# Reshaping a minibinder's interface with a Legionella F-box protein

The binder studied here covers a mixed surface on an F-box domain-containing protein from Legionella. That surface includes a proline-rich loop, a helix with exposed aromatic side chains, and a neighbouring helical stretch rich in arginine, lysine and histidine.

Target sequence: MNKKHDTMKKTNKQMLAAQNKPEAIPQMPWHERFYQFISSSSNFLIGKVTEDKFAFNELPDEIKYEIASFLTTKDFINLSKTTKSNSPFFTTNQHLKQGYEVRKFLHHVVRGNHEAVAKMLENNPSLMVIRGQVKDLSGREFSNISGFEYCLWALDKHMWTKMLDCVPKTEDGERIKTELRKQYQMIKEHGVTYTLHGVTKDYRPETTTTTEKHFDFKGTIISELQKFLDRNNNHQWITGVGGAQRLLPAHVVDEYCSDRPFELLPFYYFEQRHTSSKEYKNHLTNKKESWFGISSKMGESFAIVKGTGVVMSMARAWVPGVRDDLGAIRILYRVRKKDFLALEDDLKPCNSSENRYNY

The starting design is a three-helix minibinder of 85 residues: GKEEAIREFMELMNELQEIEFEADLAEPEDIDDILFEARALKKKIEKFAEKYKDSKDLLIKLMIQFAQQQVQKLINIMEYRKANS

Modelled complex:
């Protein structure tokens, strides 16, 4: 392994980095860190008043209200019984830490990080039904959604299956299953709401609020692919198809970016999860680029085609590949809708009720 | 006034925490984007500090110091990771 000059350079860099290592990314919410900072600074600034700490009640009301926005009723009740004088502060601190964990969990769910999701659920399976805020890779802002609800909206069968596999066979697992059934019905009947920030054709900022039961395969990617094939218009390819591709949920991007062709034939349509780096080959640079990269020109200069070959950007569409992609995405949508409908029976309590605590 | 400064501080700290979430979960190819966001936030914090530089309010002074410290810590961490990736 010892390349002469390059090995020596690498070793020296590693030694310097180890000697100058900064602190790690903070794991505490900023509110708690600021409270600790104030406590330390107050002692220093006050001089001999070294033992008094800046109490929670001395925080500005706006900071207190921000903290309170993360309280849950159940956690508030459980923690309020400790002591009357300390209960609000302790409850607020615990809720902030739980809210941080939920946001971290949701971050992984919307990105399709199955291993991270499974690891977090192994430690705390209730995370799958706790609602929080998240911004997905397409820029959708959800203010109050659980990981399970996001999967139902996105039609991410593989991620909701991962979550269901993590439900423990205990009384706590039965409580989680009860909430999963409630959330399933909420999505089926009402859907979820998100905001999306974009620009108009005049480059003016535009924020839209959408309520829908599922990601709109038909009205976005399927419609735009069909319009391109009907009209063979390059503007519709770039801005229509490419614009819709920026809106795809992570699991659909994985199907595009996997090293396996789209499944267009026989009965195994999209049953196996395909993973990817969510990258495509840029046709101009011949290098891989992230589908969701901040500087991406997808929808502005090109759209993506997979067909039967390597997934890559194209400024001018390859019609046979686009026809294959439309076929595959239509099949994917149909299969995932069937998976969603079948999930209702899998969540019904009659199998769980018959096996109660014996799980 | 003081209420406006508190609101501005909280918005800056919420933005910091979002970038920290991204940084904690970052892959090596994400580092440049995170640094860009962190440096943009540092500029916002410098404007906040300049706006309230003459305040005699202890809380406002502490908010400025904390905000400056936290964003610089984030930048240092990410620069260290970039150099060693």
């Amino acid at each position: 392994m010892n390349k002469k000059h390059d090995t020596m350079k690498k070793t020296n860099k590693q030694m310097l980095a180890a000697q100058n290592k900064p602190e790690a990314i903070p794991q505490m919410p900023w509110h708690e860190r600021f409270y600790q900072f104030i406590s330390s600074s107050s002692n220093f600034l006050i001089g001999k008043v070294t033992e008094d700490k800046f109490a929670f009640n001395e925080l500005p009301d706006e900071i207190k209200y921000e903290i309170a926005s993360f309280l849950t009723t159940k956690d508030f009740i459980n923690l309020s019984k400790t002591t009357k004088s300390n209960s609000p502060f302790f409850t607020t601190n615990q809720h902030l830490k739980q809210g941080y964990e939920v946001r971290k969990f949701l971050h992984h769910v919307v990105r399709g990080n199955h291993e991270a999701v499974a690891k977090m659920l192994e430690n705390n399976p209730s995370l799958m039904v706790i609602r929080g805020q998240v911004k997905d890779l397409s820029g959708r802002e959800f203010s109050n959604i659980s990981g399970f609800e996001y999967c139902l909206w996105a039609l991410d069968k593989h991620m909701w299956t991962k979550m269901l596999d993590c439900v423990p066979k205990t009384e706590d697992g039965e409580r989680i299953k009860t909430e999963l059934r409630k959330q399933y019905q909420m999505i089926k009947e009402h859907g979820v709401t998100y905001t999306l920030h974009g620009v108009t054709k005049d480059y003016r900022p535009e924020t839209t609020t959408t309520t829908e039961k599922h990601f709109d395969f038909k009205g976005t990617i399927i419609s735009e692919l069909q319009k391109f094939l009907d009209r063979n218009n390059n503007h519709q390819w770039i801005t229509g198809v490419g614009g819709a591709q920026r809106l795809l949920p992570a699991h659909v991007v994985d199907e595009y970016c996997s090293d396996r062709p789209f499944e267009l034939l026989p009965f195994y349509y999209f049953e196996q999860r395909h993973t990817s780096s969510k990258e495509y080959k840029n046709h101009l640079t011949n290098k891989k680029e992230s589908w969701f990269g901040i500087s991406s020109k997808m929808g502005e200069s090109f759209a993506i085609v997979k067909g039967t070959g390597v997934v890559m950007s194209m400024a001018r569409a390859w019609v046979p590949g686009v026809r294959d992609d439309l076929g595959a995405i239509r099949i994917l949508y149909r299969v995932r809708k069937k998976d969603f409908l079948a999930l209702e029976d899998d969540l019904k309590p009659c199998n769980s009720s018959e096996n109660r605590y014996n799980y | 006034g003081k209420e406006e400064a508190i609101r501005e501080f909280m918005e800056l700290m919420n933005e910091l925490q979002e970038i920290e979430f991204e940084a904690d979960l970052a892959e090596p190819e994400d580092i440049d984007d995170i640094l860009f966001e962190a440096r943009a936030l540092k500029k916002k914090i410098e404007k906040f500090a300049e706006k309230y530089k003459d305040s005699k309010d202890l809380l406002i002074k502490l908010m400025i110091q904390f905000a400056q410290q936290q964003v610089q810590k984030l930048i240092n961490i990410m620069e260290y990771r970039k150099a060693n990736s």

Binder helices 1 and 3 flank the target's aromatic patch of W30, F34 and F37. Helix 1 continues toward the target's basic patch around R103, K104 and H107, while helix 3 runs on to the target loop containing P22 and I25.

All structures are models, and whether a substitution strengthens, weakens or maintains binding is decided by computation, not measurement. Each round alters the best design so far, called the incumbent, and only an improvement replaces it.

## Helix 1 and the aromatic patch

Round 1 makes F9M, replacing a binder phenylalanine that rests against target W30 and F34. Compared with the incumbent, the variant shows a predicted loss of affinity. M9 keeps no stable contact with the target, and the binder shifts, bringing its L62 against target F34. Methionine is also hydrophobic, but its flexible chain probably cannot replace a broad ring against two aromatic partners.

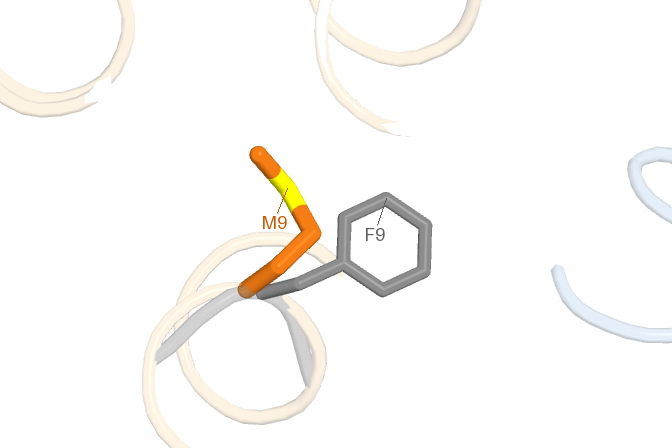
F9M with the old binder laid onto the new pose, showing the old side chain in gray and the new in orange; target residues, blue in close-ups, are here too distant to be drawn. In every panel, a dashed line is a polar contact in that particular model; the text counts only contacts that most of the models share.

Round 2 tries M10V at the next binder position, where methionine touches target W30. Predicted binding is roughly preserved. V10 still reaches the tryptophan, which suggests that a smaller hydrophobic group suffices here. With no gain, M10 stays.

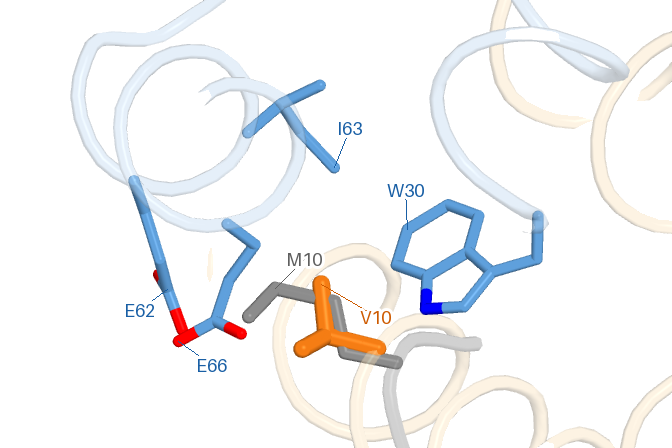
M10V beside target W30, E62, I63 and E66.

Round 3 combines Q17Y and E20I. Binder Q17 lies against target W30 and hydrogen-bonds to its backbone, while binder E20 touches target P26 and forms a salt bridge with target R33. With both substitutions installed, the design is expected to be a far inferior binder. It cannot be placed reliably on the target, so its new contacts are unknown. Losing two well-matched polar interactions is a plausible cause, though the damage cannot be assigned to either substitution alone.

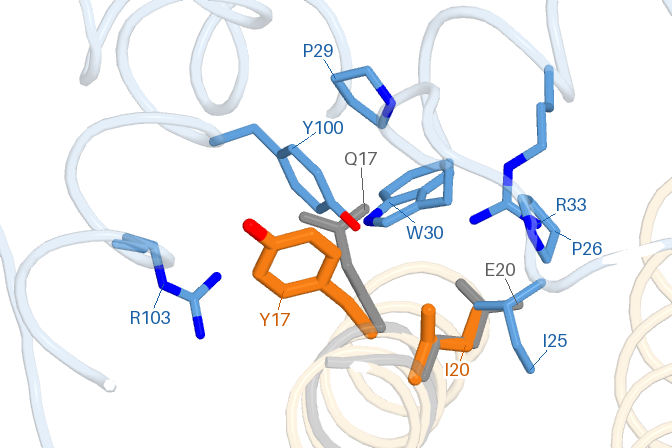
Q17Y and E20I laid onto the earlier design's pose, with target residues including P26, W30 and R33.

## Around the rim

Round 4 introduces D33W on helix 2, where the binder's aspartate touches target I294. The modelled complex seems about as tightly bound as before. W33 still meets I294, as binder F36 now does. Binder E37 gains a salt bridge to target K135, but binder D24 loses its bridge to target K104. These changes may offset each other, and the substitution is not kept.

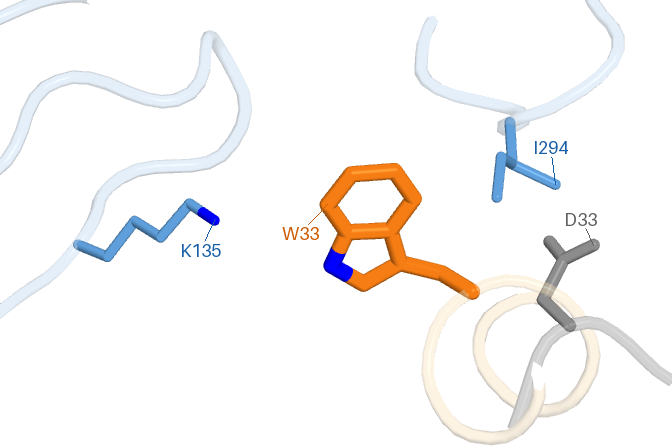
D33W with target K135 and I294.

Round 5 makes K73F on helix 3, replacing a binder lysine that lies along target E23 and pairs with its charge. The variant is predicted to bind about as avidly as the incumbent. The pose shifts, F73 settles against target P26, and binder Y80 exchanges target K21 for target E23. New nonpolar contact may compensate for the missing salt bridge. K73 remains.

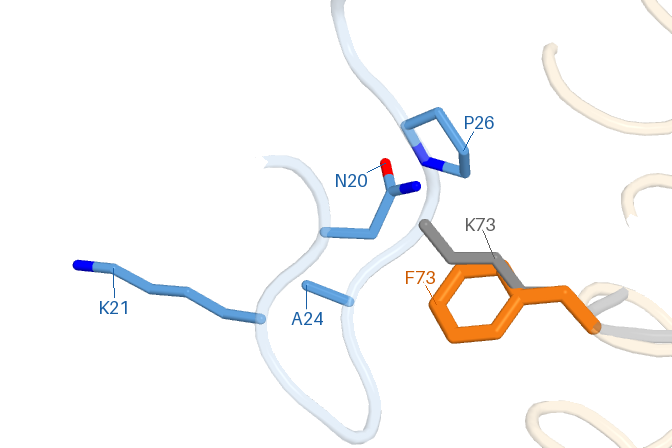
K73F with the old binder laid onto the new pose, near target N20, K21, A24 and P26.

## Target W30 and the proline-rich loop

Round 6 alters the binder by N14D, at an asparagine that hydrogen-bonds to target W30. Its computed grip stays much as it was. D14 makes a hydrogen bond to the same residue, presumably because both side chains offer an oxygen as acceptor. The incumbent keeps N14.

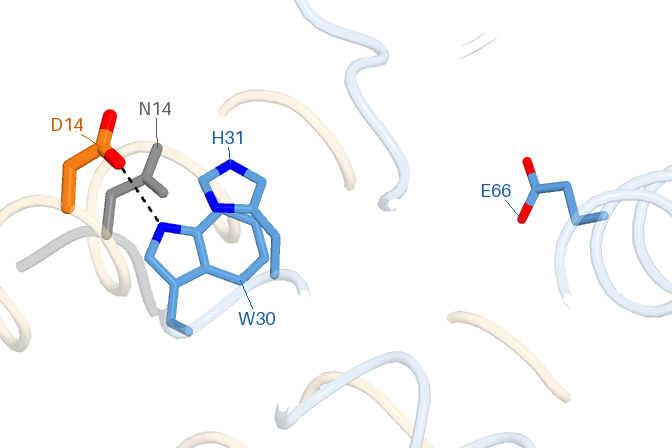
N14D with target W30, H31 and E66.

Round 7 pairs D54G with I77V. Binder D54 sits in a loop with no lasting target contact, whereas binder I77 nestles against target P22, E23, A24 and I25. Relative to the incumbent, predicted affinity is essentially unchanged. G54 likewise makes no lasting contact, and the shorter V77 retains only P22 and I25. Those two hydrophobic partners may be the ones that matter most. Neither substitution is carried forward.

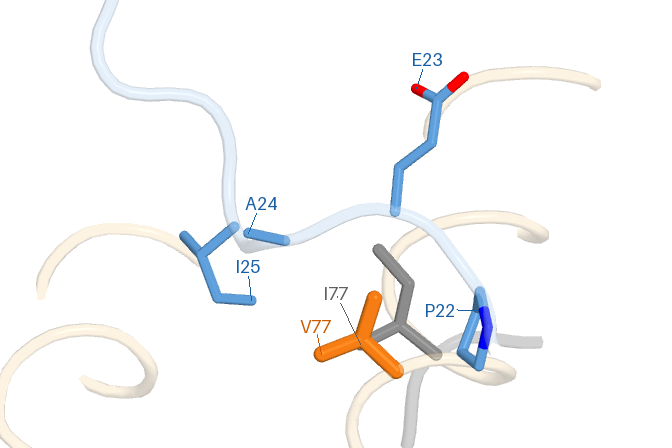
I77V beside target P22, E23, A24 and I25.

Round 8 combines F9Y and Q70V. Binder F9 contacts target W30 and F34, and binder Q70 hydrogen-bonds to target R33. Binding is predicted to be impaired, and no dependable pose emerges. The tyrosine hydroxyl may be hard to accommodate among the aromatic rings, and a valine side chain cannot hydrogen-bond to arginine. Either or both could be responsible. The starting design is still the incumbent.

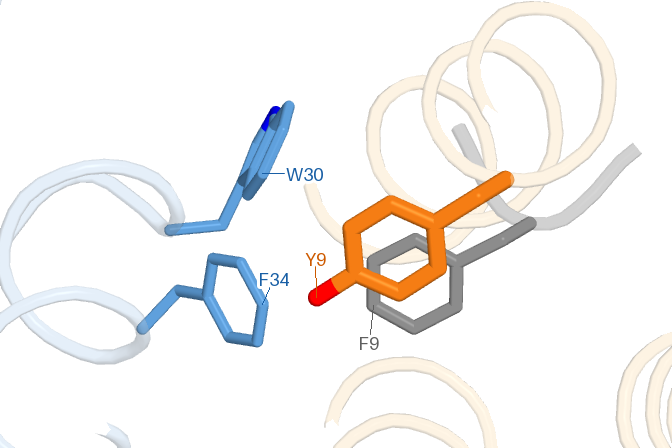
F9Y with target W30 and F34.

## Helix 1 and the basic patch

Round 9 makes L25E, replacing a binder leucine that leans on target K104 and H107. With this substitution, the design is expected to prove a superior binder. E25 hydrogen-bonds to target H107 and N113. Elsewhere, binder F36 comes against target I294, and the salt bridge from binder E18 to target R103 disappears. A carboxylate probably suits this polar, positively charged neighbourhood better than leucine does. The L25E design becomes the incumbent.

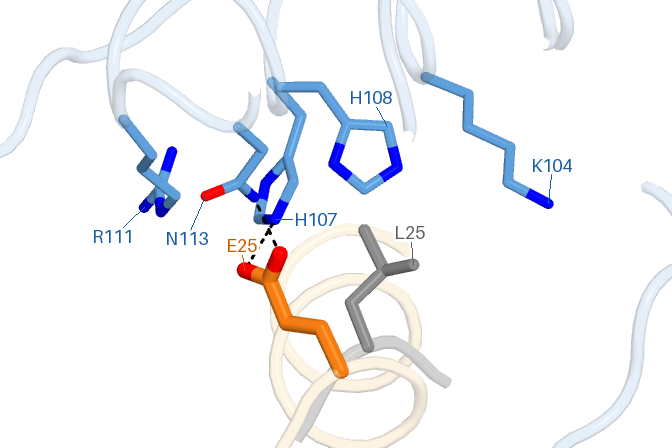
L25E among target K104, H107, H108, R111 and N113.

Round 10 tries F21V with E37N. In the new incumbent, binder F21 spans target Y100, R103, K104 and H107, and binder E37 touches target I294. The modelled complex seems more loosely bound. V21 reaches only K104 and H107, while N37 just grazes I294. Even a charged patch offers nonpolar surface, through rings and the carbon stems of arginine and lysine, and valine probably covers too little of it. E37N may also contribute to the loss.

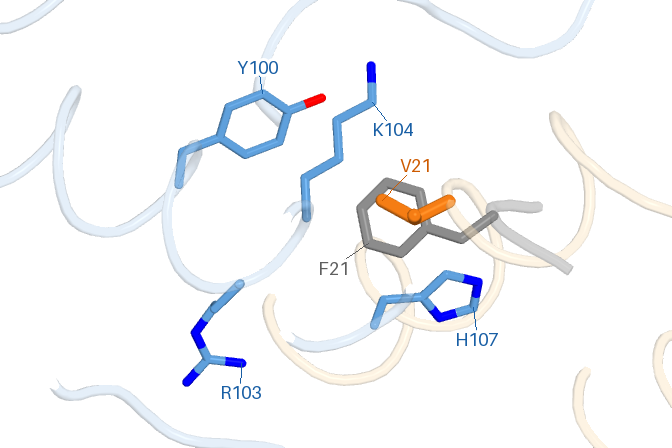
F21V with target Y100, R103, K104 and H107.

Round 11 replaces the same ring by F21I and adds M63E, at a binder methionine that touches target F34. The variant is predicted to bind less avidly than the incumbent. Like valine, I21 loses target Y100 and R103. E63 stays against target F34, placing a charge beside a hydrophobic ring. Both changes could be costly, and this round does not separate them.

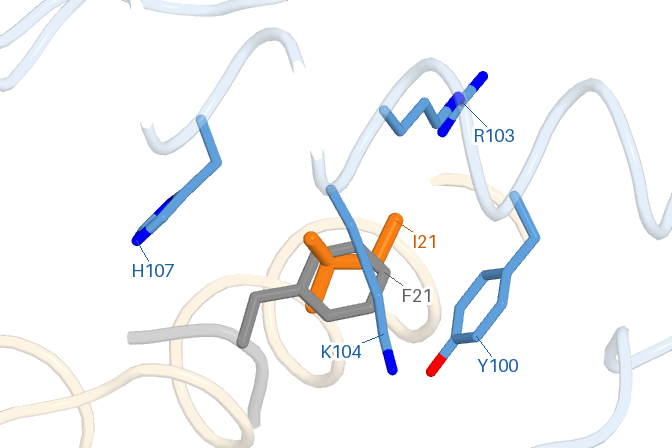
F21I with target Y100, R103, K104 and H107.

## Helix 3 and target F37

Round 12 combines D24E and L62K. In the incumbent, binder D24 hydrogen-bonds to target Q27, and binder L62 rests on target F37. The binder's predicted grip is tightened. E24 keeps the bond to Q27 and adds a salt bridge to target K104, plausibly because glutamate reaches one carbon farther. K62 still lies against F37, probably through its hydrocarbon stem. The gain belongs to the pair, and both substitutions join L25E in the incumbent.

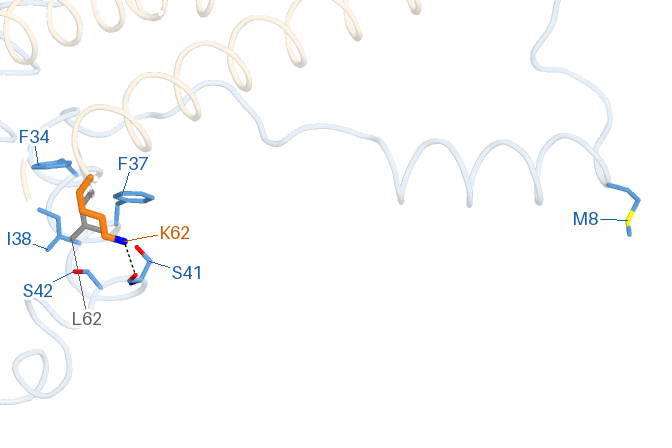
L62K with target residues including F34, F37, I38 and S41.

Round 13 makes K62A, shortening the binder lysine that lies against target F37. Compared with the incumbent, the variant shows a drop in computed affinity. A62 touches target F34 instead, and the pose shifts. Binder E25 loses contact with target A116 and a salt bridge to target K119, both present in the incumbent, while binder E29 approaches the like-charged target E279. Leucine and lysine both reach F37, so a side chain of sufficient length may help hold the whole binder in position.

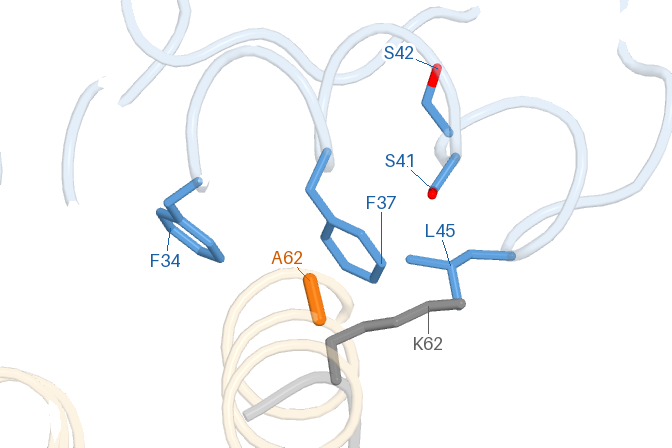
K62A with the old binder laid onto the new pose, near target F34, F37, S41, S42 and L45.

## Between the aromatic and basic patches

Round 14 pairs M13I with F21M. Binder M13 contacts target W30, and binder F21 covers target Y100, R103, K104 and H107. Predicted binding is severely impaired, with no pose reliable enough to read contacts from. The β-branched isoleucine may fit poorly in the helix beside W30, and methionine lacks phenylalanine's flat face. Their separate effects are unknown.

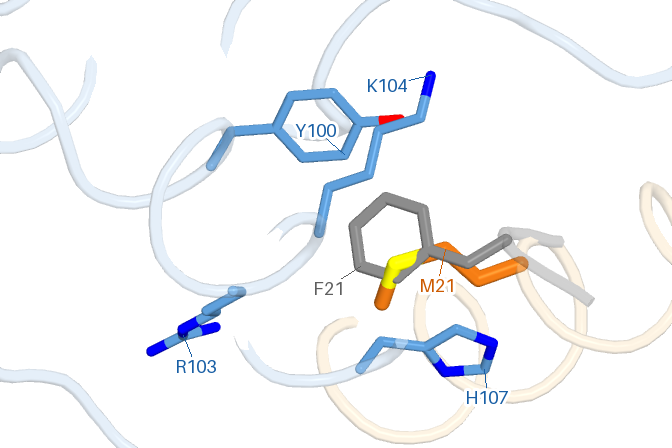
F21M with target Y100, R103, K104 and H107.

Round 15 makes N14L, at a binder asparagine that now hydrogen-bonds to both target W30 and target R103. With leucine installed, the design is expected to be an inferior binder. L14 rests against R103 but makes neither bond. Binder Q17 also loses its hydrogen bond to the backbone of target W30, and binder E22 its bond to target H107. Since aspartate is tolerated here in the starting design, the position probably calls for a hydrogen-bond acceptor.

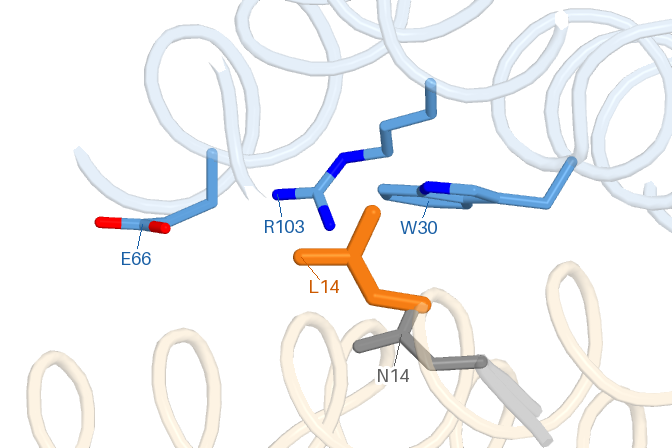
N14L with target W30, E66 and R103.

## The interface as a whole

The best design comes from round 12 and carries D24E, L25E and L62K. It is predicted to bind far better than the starting design.

Final sequence: GKEEAIREFMELMNELQEIEFEAEEAEPEDIDDILFEARALKKKIEKFAEKYKDSKDLLIKKMIQFAQQQVQKLINIMEYRKANS

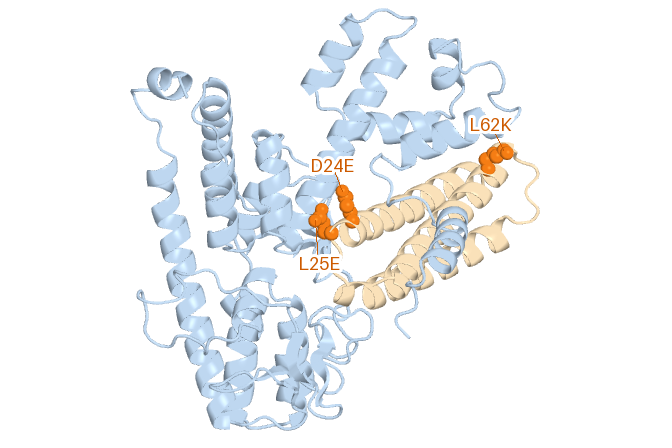
The final complex, with the target in pale blue, the binder in pale orange, and the D24E, L25E and L62K side chains as orange spheres.

On the target's aromatic patch, the predictions favor broad hydrophobic cover. Binder F9, M10 and M13 surround target W30, while binder L59, M63 and F66 meet target F34. Phenylalanine is preferred at binder position 9, whereas position 10 accepts valine. Position 62 appears to need enough length to reach target F37, so alanine is best avoided there.

On the basic patch, the predictions favor glutamates beside an aromatic ring. In the final model, binder E22, E24 and E25 pair with target R111, K104 and K119 respectively, and binder F21 lies across target Y100 and its basic neighbours. Every variant lacking F21 fares worse, although each also carries a second substitution.

Between these patches, they favor keeping the binder's polar contacts, most clearly an acceptor at position 14. Binder Q17, which bonds to the backbone of target W30, and binder E20 and Q70, which engage target R33, also look worth retaining, though that evidence comes from paired substitutions. Binder rim positions 33, 73 and 77 tolerate the changes tried without benefit. Overall, the predictions argue against trimming the central rings or replacing well-paired polar side chains with hydrophobic ones.